# Nanobody design against a ribonuclease P protein

The target is the ribonuclease P protein component from Candidatus Saccharibacteria.

Target sequence: MLERRFRFHGQGGLRWLYRKGRSVSNQHMSLKYSRNASRVHSRFTVVVTKKVYKAAAKRNRIRRRVYEIVRRHWQQIEAPYDIALTVRDPLALVMPPEELSQAVLGLLASARLLKNQQVEGGLK

Starting nanobody: QVQLQESGGGLVQAGGSLRLSCAASGNIFRLYAMGWYRQAPGKEREFVAAISNRGKTEYADSVKGRFTISRDNAKNTVYLQMNSLKPEDTAVYYCASGFGNYWGQGTQVTVSS

Structure prediction before any mutation:
């Protein structure tokens, strides 16, 4: 689970991100992001609305799965950014872990938020 | 590359049944979750059903108990068995994989009252 200090909280920060941030998407999810030079670390939030699943337990499971992917790859994610990932597709609940990871990491790569572009050994 | 081809749509009377098929190409496709979606005229595309590579399923509330998603991983094919069809089920039905941003052309399902 991603550490709480790296999670994005508060409606004001999220609303600003949605107004001013850049966006990339795929058929399952979208990513809003903006550089936040006032911070040292990036912040990340996962949004899953009732439109995706009415049951809170299913929404929370999707959030936990995505946060674990982000936690495992945290050192590869560029800083300092505010980042919100919105899951729009119920398919995310049943994706195998590798498939869900590819979807999340693919969005981060499209936004140029991965330091190594998944190349071992160094920065380019 | 993943290519998807839906088939099996048609015209059916209310209360009837149809079985949709989605043939997928690609040498790793059987590792992915698959889903069915539909779009009626003037409405947003909506989720219908999903199946994981290991057979775990999820359904939209509107189709629970009437539709069954299944898969044959040896044939890279996903099915949607639609029973007890209602006029509200009239839509273009699309298959999608959990990987990539590909949709087929869709297959029309029309349920007459």

All structures and binding outcomes described here are computed predictions, not measurements.

## 1. A33L/G100R

A33L/G100R is predicted to bind worse than the starting nanobody, which remains the parent sequence. In the binder's CDR1, A33 rests against target L91, V94 and M95, with a backbone hydrogen bond to target E99. G100 in CDR3 only grazes target Q27 and H28. The mutant cannot be placed reliably, and either larger side chain could be responsible.

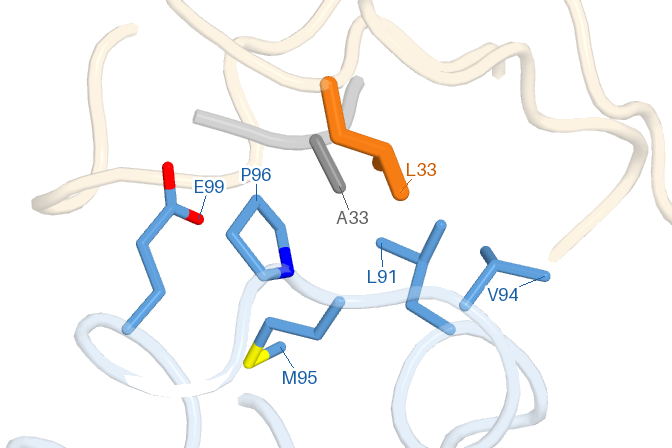
A33L beside target L91, V94, M95 and E99, with the old side chain gray, the new one orange and target residues blue. Throughout, dashed lines are the polar contacts of just the one model drawn; the text counts only contacts that most of the models share.

## 2. S52F/Y102L

S52F/Y102L underperforms the parent sequence in silico. Binder S52 (CDR2) touches target V94, and the backbone of binder Y102 (CDR3) hydrogen-bonds to target Q27. Phenylalanine may be too bulky beside V94, but the mutant's placement is uncertain and the two effects cannot be separated.

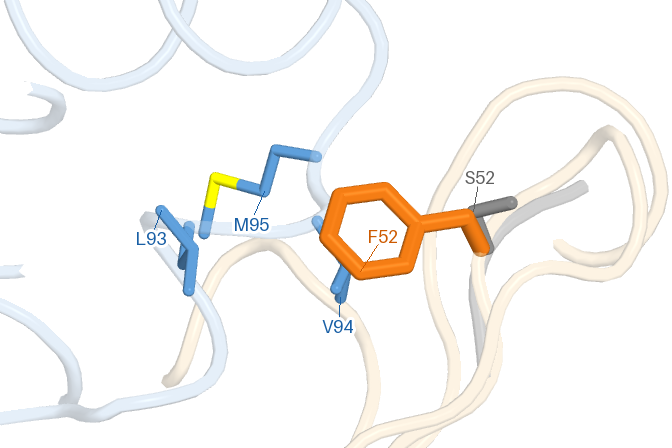
S52F overlaid on the parent's pose, near target L93, V94 and M95.

## 3. Y32P/A33R

The CDR1 pair Y32P/A33R is predicted to weaken binding. In the parent, binder Y32 lies against target E99, while A33 meets the target's hydrophobic L91, V94 and M95. No dependable complex emerges for the mutant. Proline could distort the loop, and arginine would bring bulk and charge to a nonpolar patch.

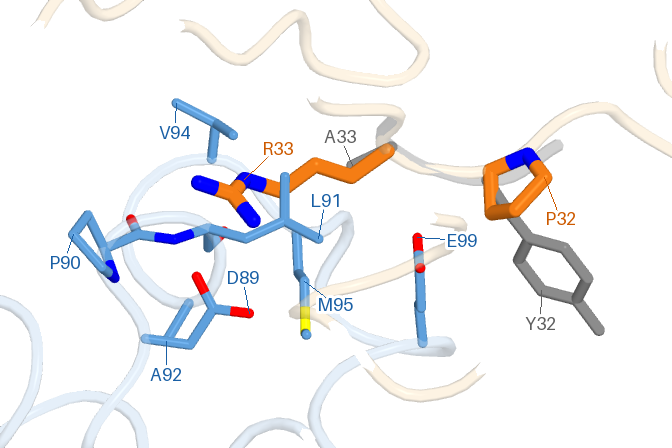
Y32P/A33R superimposed on the parent's pose, with target L91, V94, M95 and E99.

## 4. F99V

F99V in CDR3 is predicted to bind far better and becomes the parent sequence. The phenylalanine contacts target Q102 and makes a backbone hydrogen bond to target E99; valine keeps the Q102 contact without that bond. Binder E58 also loses contact with target V94, and target Q27 loses a backbone hydrogen bond from binder S97 and close contact with binder N101. These losses do not explain the gain, though a compact, branched side chain may suit the loop better.

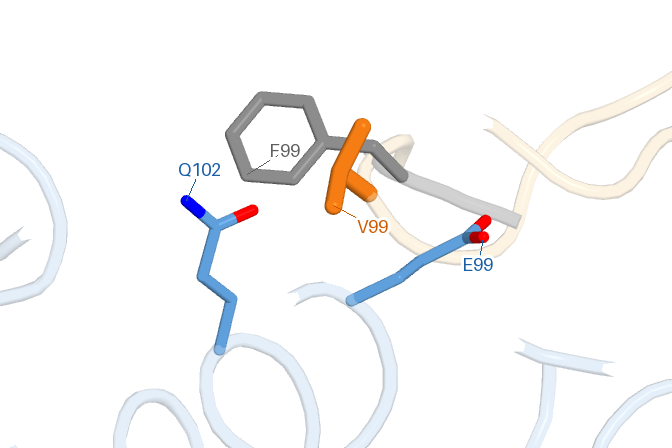
F99V next to target E99 and Q102.

## 5. V99Y/N101V

By the score, V99Y/N101V is far inferior to the new parent. Binder V99 leans on target Q102, while N101, also in CDR3, touches target N26 and hydrogen-bonds with Q27. The mutant has no trustworthy placement. Restoring an aromatic ring at 99 may undo the previous gain, but N101V could contribute too.

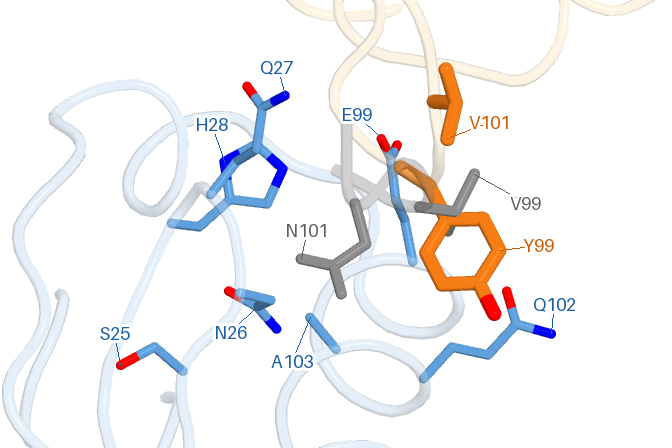
V99Y/N101V among target N26, Q27, E99 and Q102.

## 6. G98N/Y102A

G98N/Y102A is predicted to diminish binding sharply. Both CDR3 positions make backbone hydrogen bonds in the parent, G98 to target E99 and Y102 to target Q27. New side chains might disturb these by reshaping the loop, although the mutant complex is too uncertain to show it.

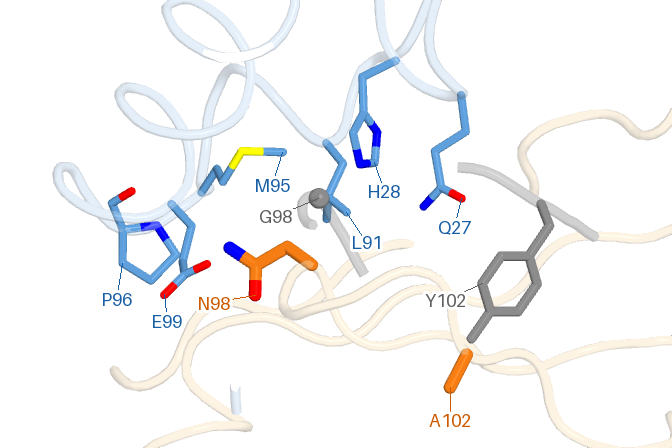
G98N/Y102A with target Q27, H28, L91 and E99.

## 7. S52N

S52N leaves predicted binding about the same and is not kept. Asparagine preserves this CDR2 position's contact with target V94 and adds a hydrogen bond to its backbone. Meanwhile, binder N53 loses contact with target P96, and binder K56 approaches the similarly charged target R61. These changes may cancel out.

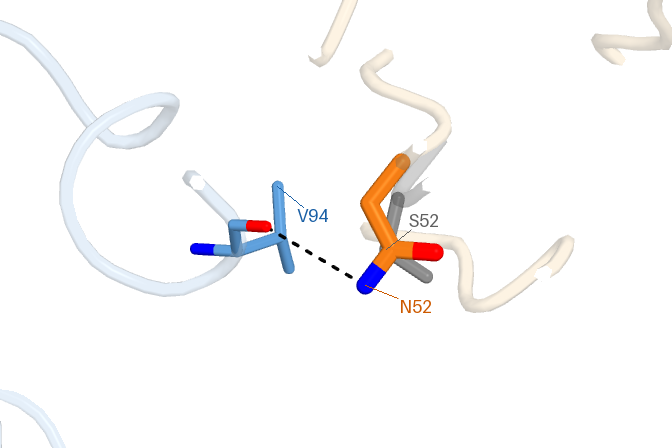
S52N beside target V94.

## 8. G98A

G98A alone underperforms heavily in silico. The parent's glycine hydrogen-bonds to target E99 through its backbone, and adding just a methyl group leaves no reliable binding mode. CDR3 probably needs either glycine's small size or its unusual backbone angles here.

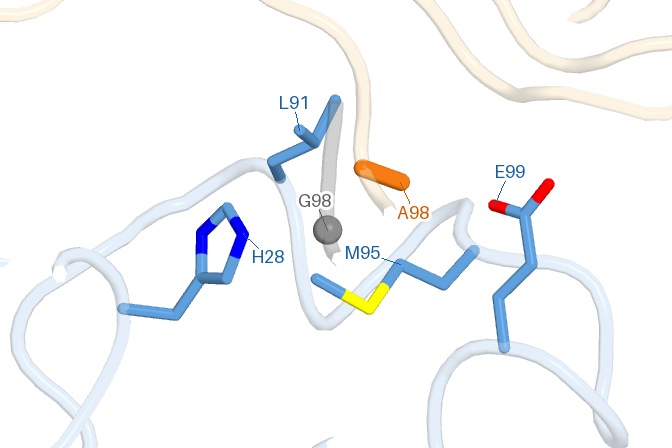
G98A near target H28, L91, M95 and E99.

## 9. G35S

The CDR1 replacement G35S is predicted to bind far worse. Binder G35 only brushes target L91, and the mutant's position on the target is unresolved. So faint a contact explains little, but serine may occupy space needed by L91 or by the nanobody's own residues.

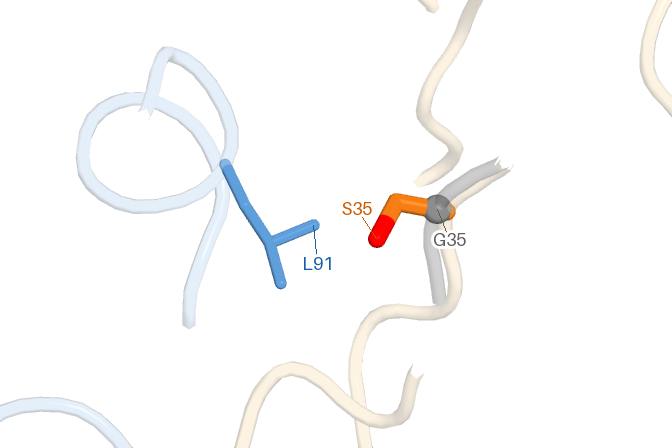
G35S overlaid on the parent's pose, beside target L91.

## 10. A33L/Y102F

A33L/Y102F is predicted to weaken binding greatly. Binder A33 fits against target V94 and M95, and backbone hydrogen bonds link it to target E99 and binder Y102 to target Q27. The mutant's contacts are uncertain. Since Y102F removes only a hydroxyl, crowding by leucine seems the likelier cause, though it is not isolated.

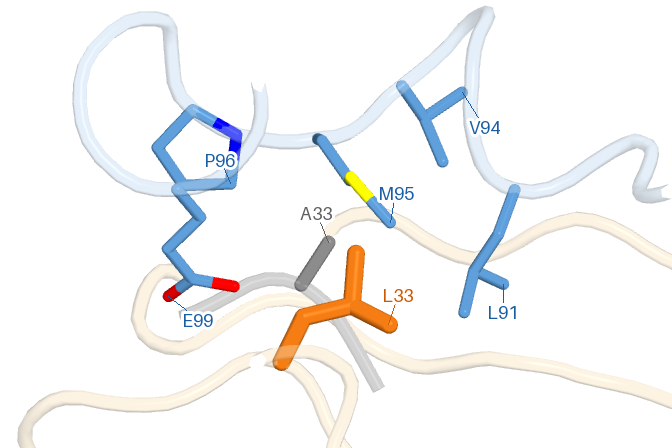
A33L facing target L91, V94, M95 and E99.

## 11. S97R/V99Q

The CDR3 mutant S97R/V99Q is far inferior by the score. In the parent, the S97 backbone hydrogen-bonds to target H28, and V99 touches target Q102. Two longer, polar side chains may not fit this closely held loop, but no dependable structure shows which matters.

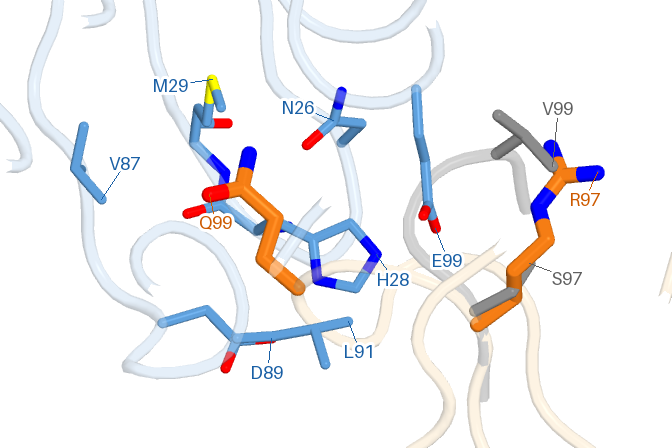
S97R/V99Q superimposed on the parent's pose, with target H28, D89, L91 and E99.

## 12. N53M/G100R

N53M/G100R is predicted to bind much worse. Binder N53 (CDR2) sits against target P96, and G100 (CDR3) skims target Q27 and H28. The mutant cannot be positioned with confidence. Both mutants carrying G100R have fared poorly, which casts suspicion on arginine, but each includes another replacement.

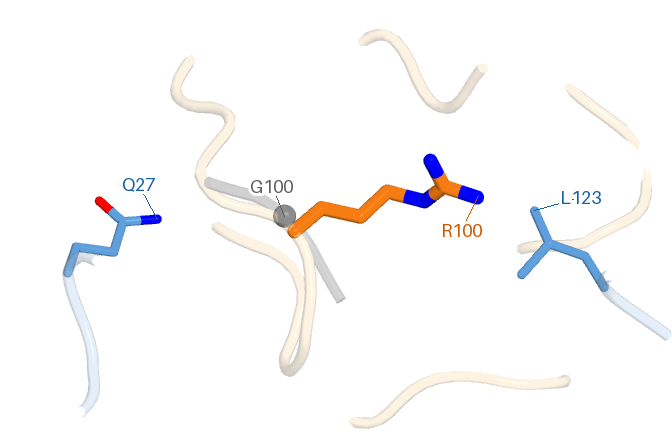
G100R near target Q27 and L123.

## 13. A33M

On its own, A33M is predicted to diminish binding severely. The parent's alanine nestles against target V94 and M95 with its backbone bonded to E99, whereas methionine yields no credible complex. Hydrophobicity alone seems insufficient: this result, like those involving leucine and arginine, suggests room for only a small side chain.

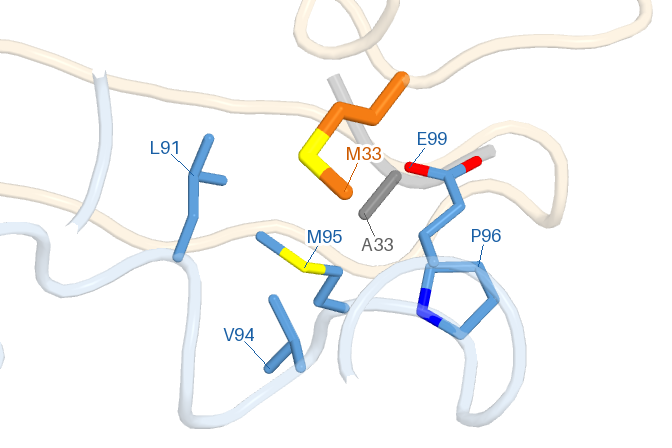
A33M facing target L91, V94, M95 and E99.

## 14. I28T

I28T outperforms the parent sequence in silico and is carried forward. Neither residue makes a persistent target contact at this CDR1 position, although binder E58 gains a hydrogen bond to target Y53. The benefit is presumably indirect, perhaps through the loop's shape.

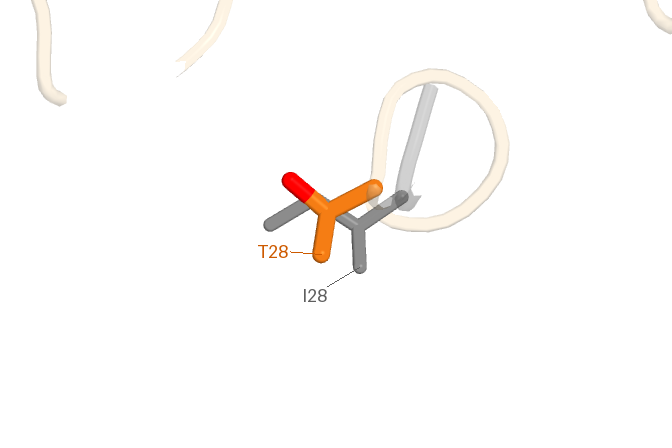
I28T, with no target residue close enough to draw.

## 15. R30S/N101G

R30S/N101G is predicted to strengthen binding, and both replacements join the parent sequence. Binder position 30 (CDR1) has no lasting target contact before or after. In CDR3, N101 makes a backbone hydrogen bond to target Q27, which glycine merely grazes. The contacts do not account for the improvement, and neither replacement can be credited alone.

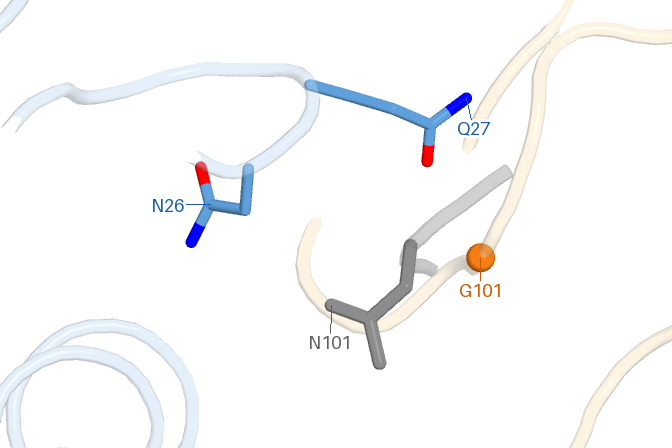
N101G beside target N26 and Q27.

## 16. A50G/G101I

A50G/G101I is inferior by the score. Binder A50 (CDR2) rests on target L91, while glycine hardly reaches L91 or V94; isoleucine at 101 still only skims target Q27. Binder V99 loses its contact with target Q102. Binder F47, E58 and S97 gain contacts with target L91, V94 and Q27 respectively, apparently without compensating. Losing alanine's methyl group may loosen the hydrophobic fit.

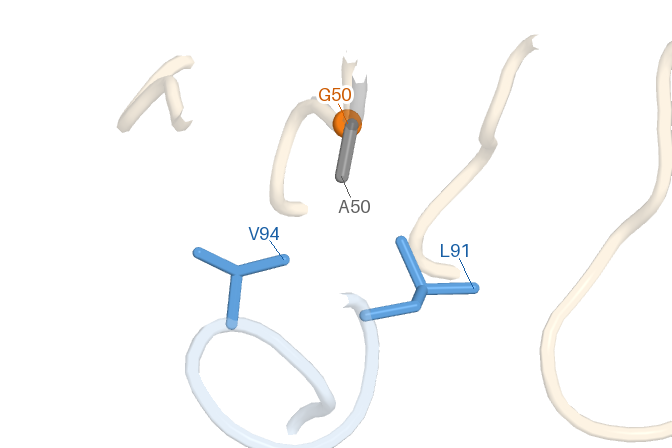
A50G next to target L91 and V94.

## 17. E58L/G100S

E58L/G100S is predicted to boost binding and becomes the parent sequence. Binder E58 (CDR2) touches target Y53 and L93, hydrogen-bonds to Y53 and forms a salt bridge with target K58. Leucine gives up those polar interactions and lies against the nonpolar target P90 and L93. In CDR3, serine at 100 turns a glancing contact with target Q27 into a hydrogen bond, while binder V99 loses contact with target E99. The hydrophobic match, the new bond or both could explain the gain.

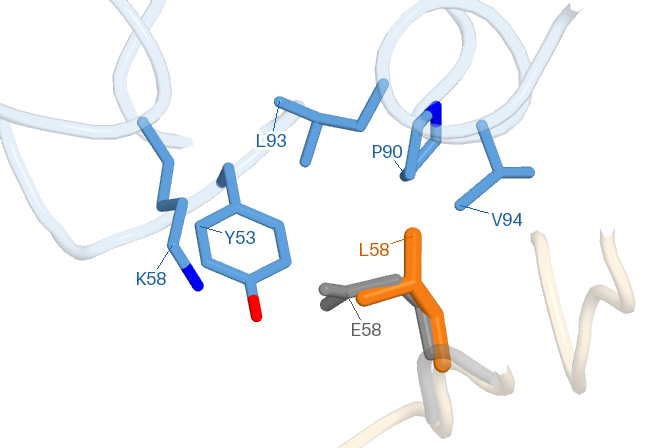
E58L among target Y53, K58, P90 and L93.

## 18. S97K/Y102A

S97K/Y102A underperforms by a wide margin in silico. Backbone hydrogen bonds from binder S97 to target H28 and from binder Y102 to target Q27 both disappear: lysine finds no stable partner, and alanine scarcely reaches Q27. The backbone bond of binder G98 switches from target E99 to H28, and binder V99 engages E99 instead. This suggests that CDR3 slips into a less favorable alignment.

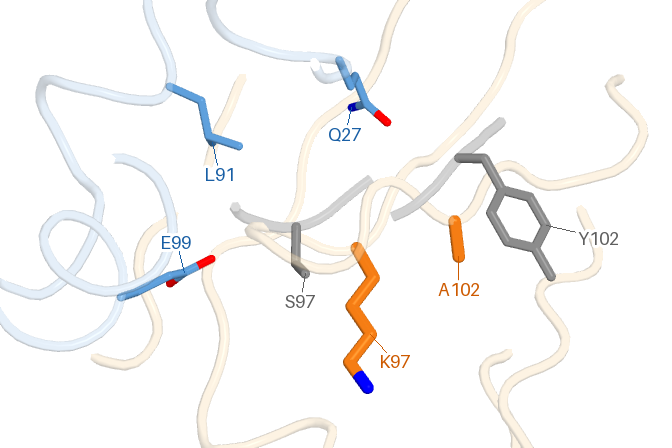
S97K/Y102A with target Q27, L91 and E99.

## Final design

The best design is mutant 17, which carries I28T/R30S/E58L/F99V/G100S/N101G. It is predicted to bind far better than the starting nanobody, and its interface is modelled with confidence.

Final sequence: QVQLQESGGGLVQAGGSLRLSCAASGNTFSLYAMGWYRQAPGKEREFVAAISNRGKTLYADSVKGRFTISRDNAKNTVYLQMNSLKPEDTAVYYCASGVSGYWGQGTQVTVSS

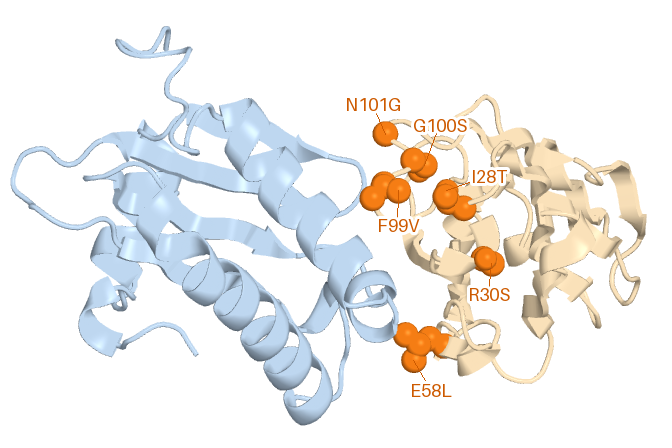
The final complex, with the target pale blue, the binder pale orange and side chains that differ from the start as orange spheres.

## What the target wants from a binder

The predictions favor a close fit over the target's largely nonpolar stretch from P90 to P96. Binder A33 meets L91, V94 and M95, the hydrophobic binder F47 and L58 cover P90, and L58 also reaches L93. Around them, the modestly sized, polar binder S52 and N53 touch target V94 and P96, binder Y37 hydrogen-bonds to target D89, and binder Y32 lies against target E99.

CDR3 works mainly through backbone hydrogen bonds: in the final model, S97 bonds to target H28, G98 to target E99, and G101 and Y102 to target Q27, which binder W103 also touches. Valine is favored over phenylalanine at binder position 99, and threonine over isoleucine at 28, away from the interface. Binder S30, L58, S100 and G101 are supported only as members of pairs.

Above all, the predictions favor leaving binder A33, G35 and G98 small, since enlarging any one alone brings a large computed loss. Long, positively charged side chains at binder positions 97 and 100 and replacements of Y102 also look best avoided, though that evidence comes entirely from double mutants.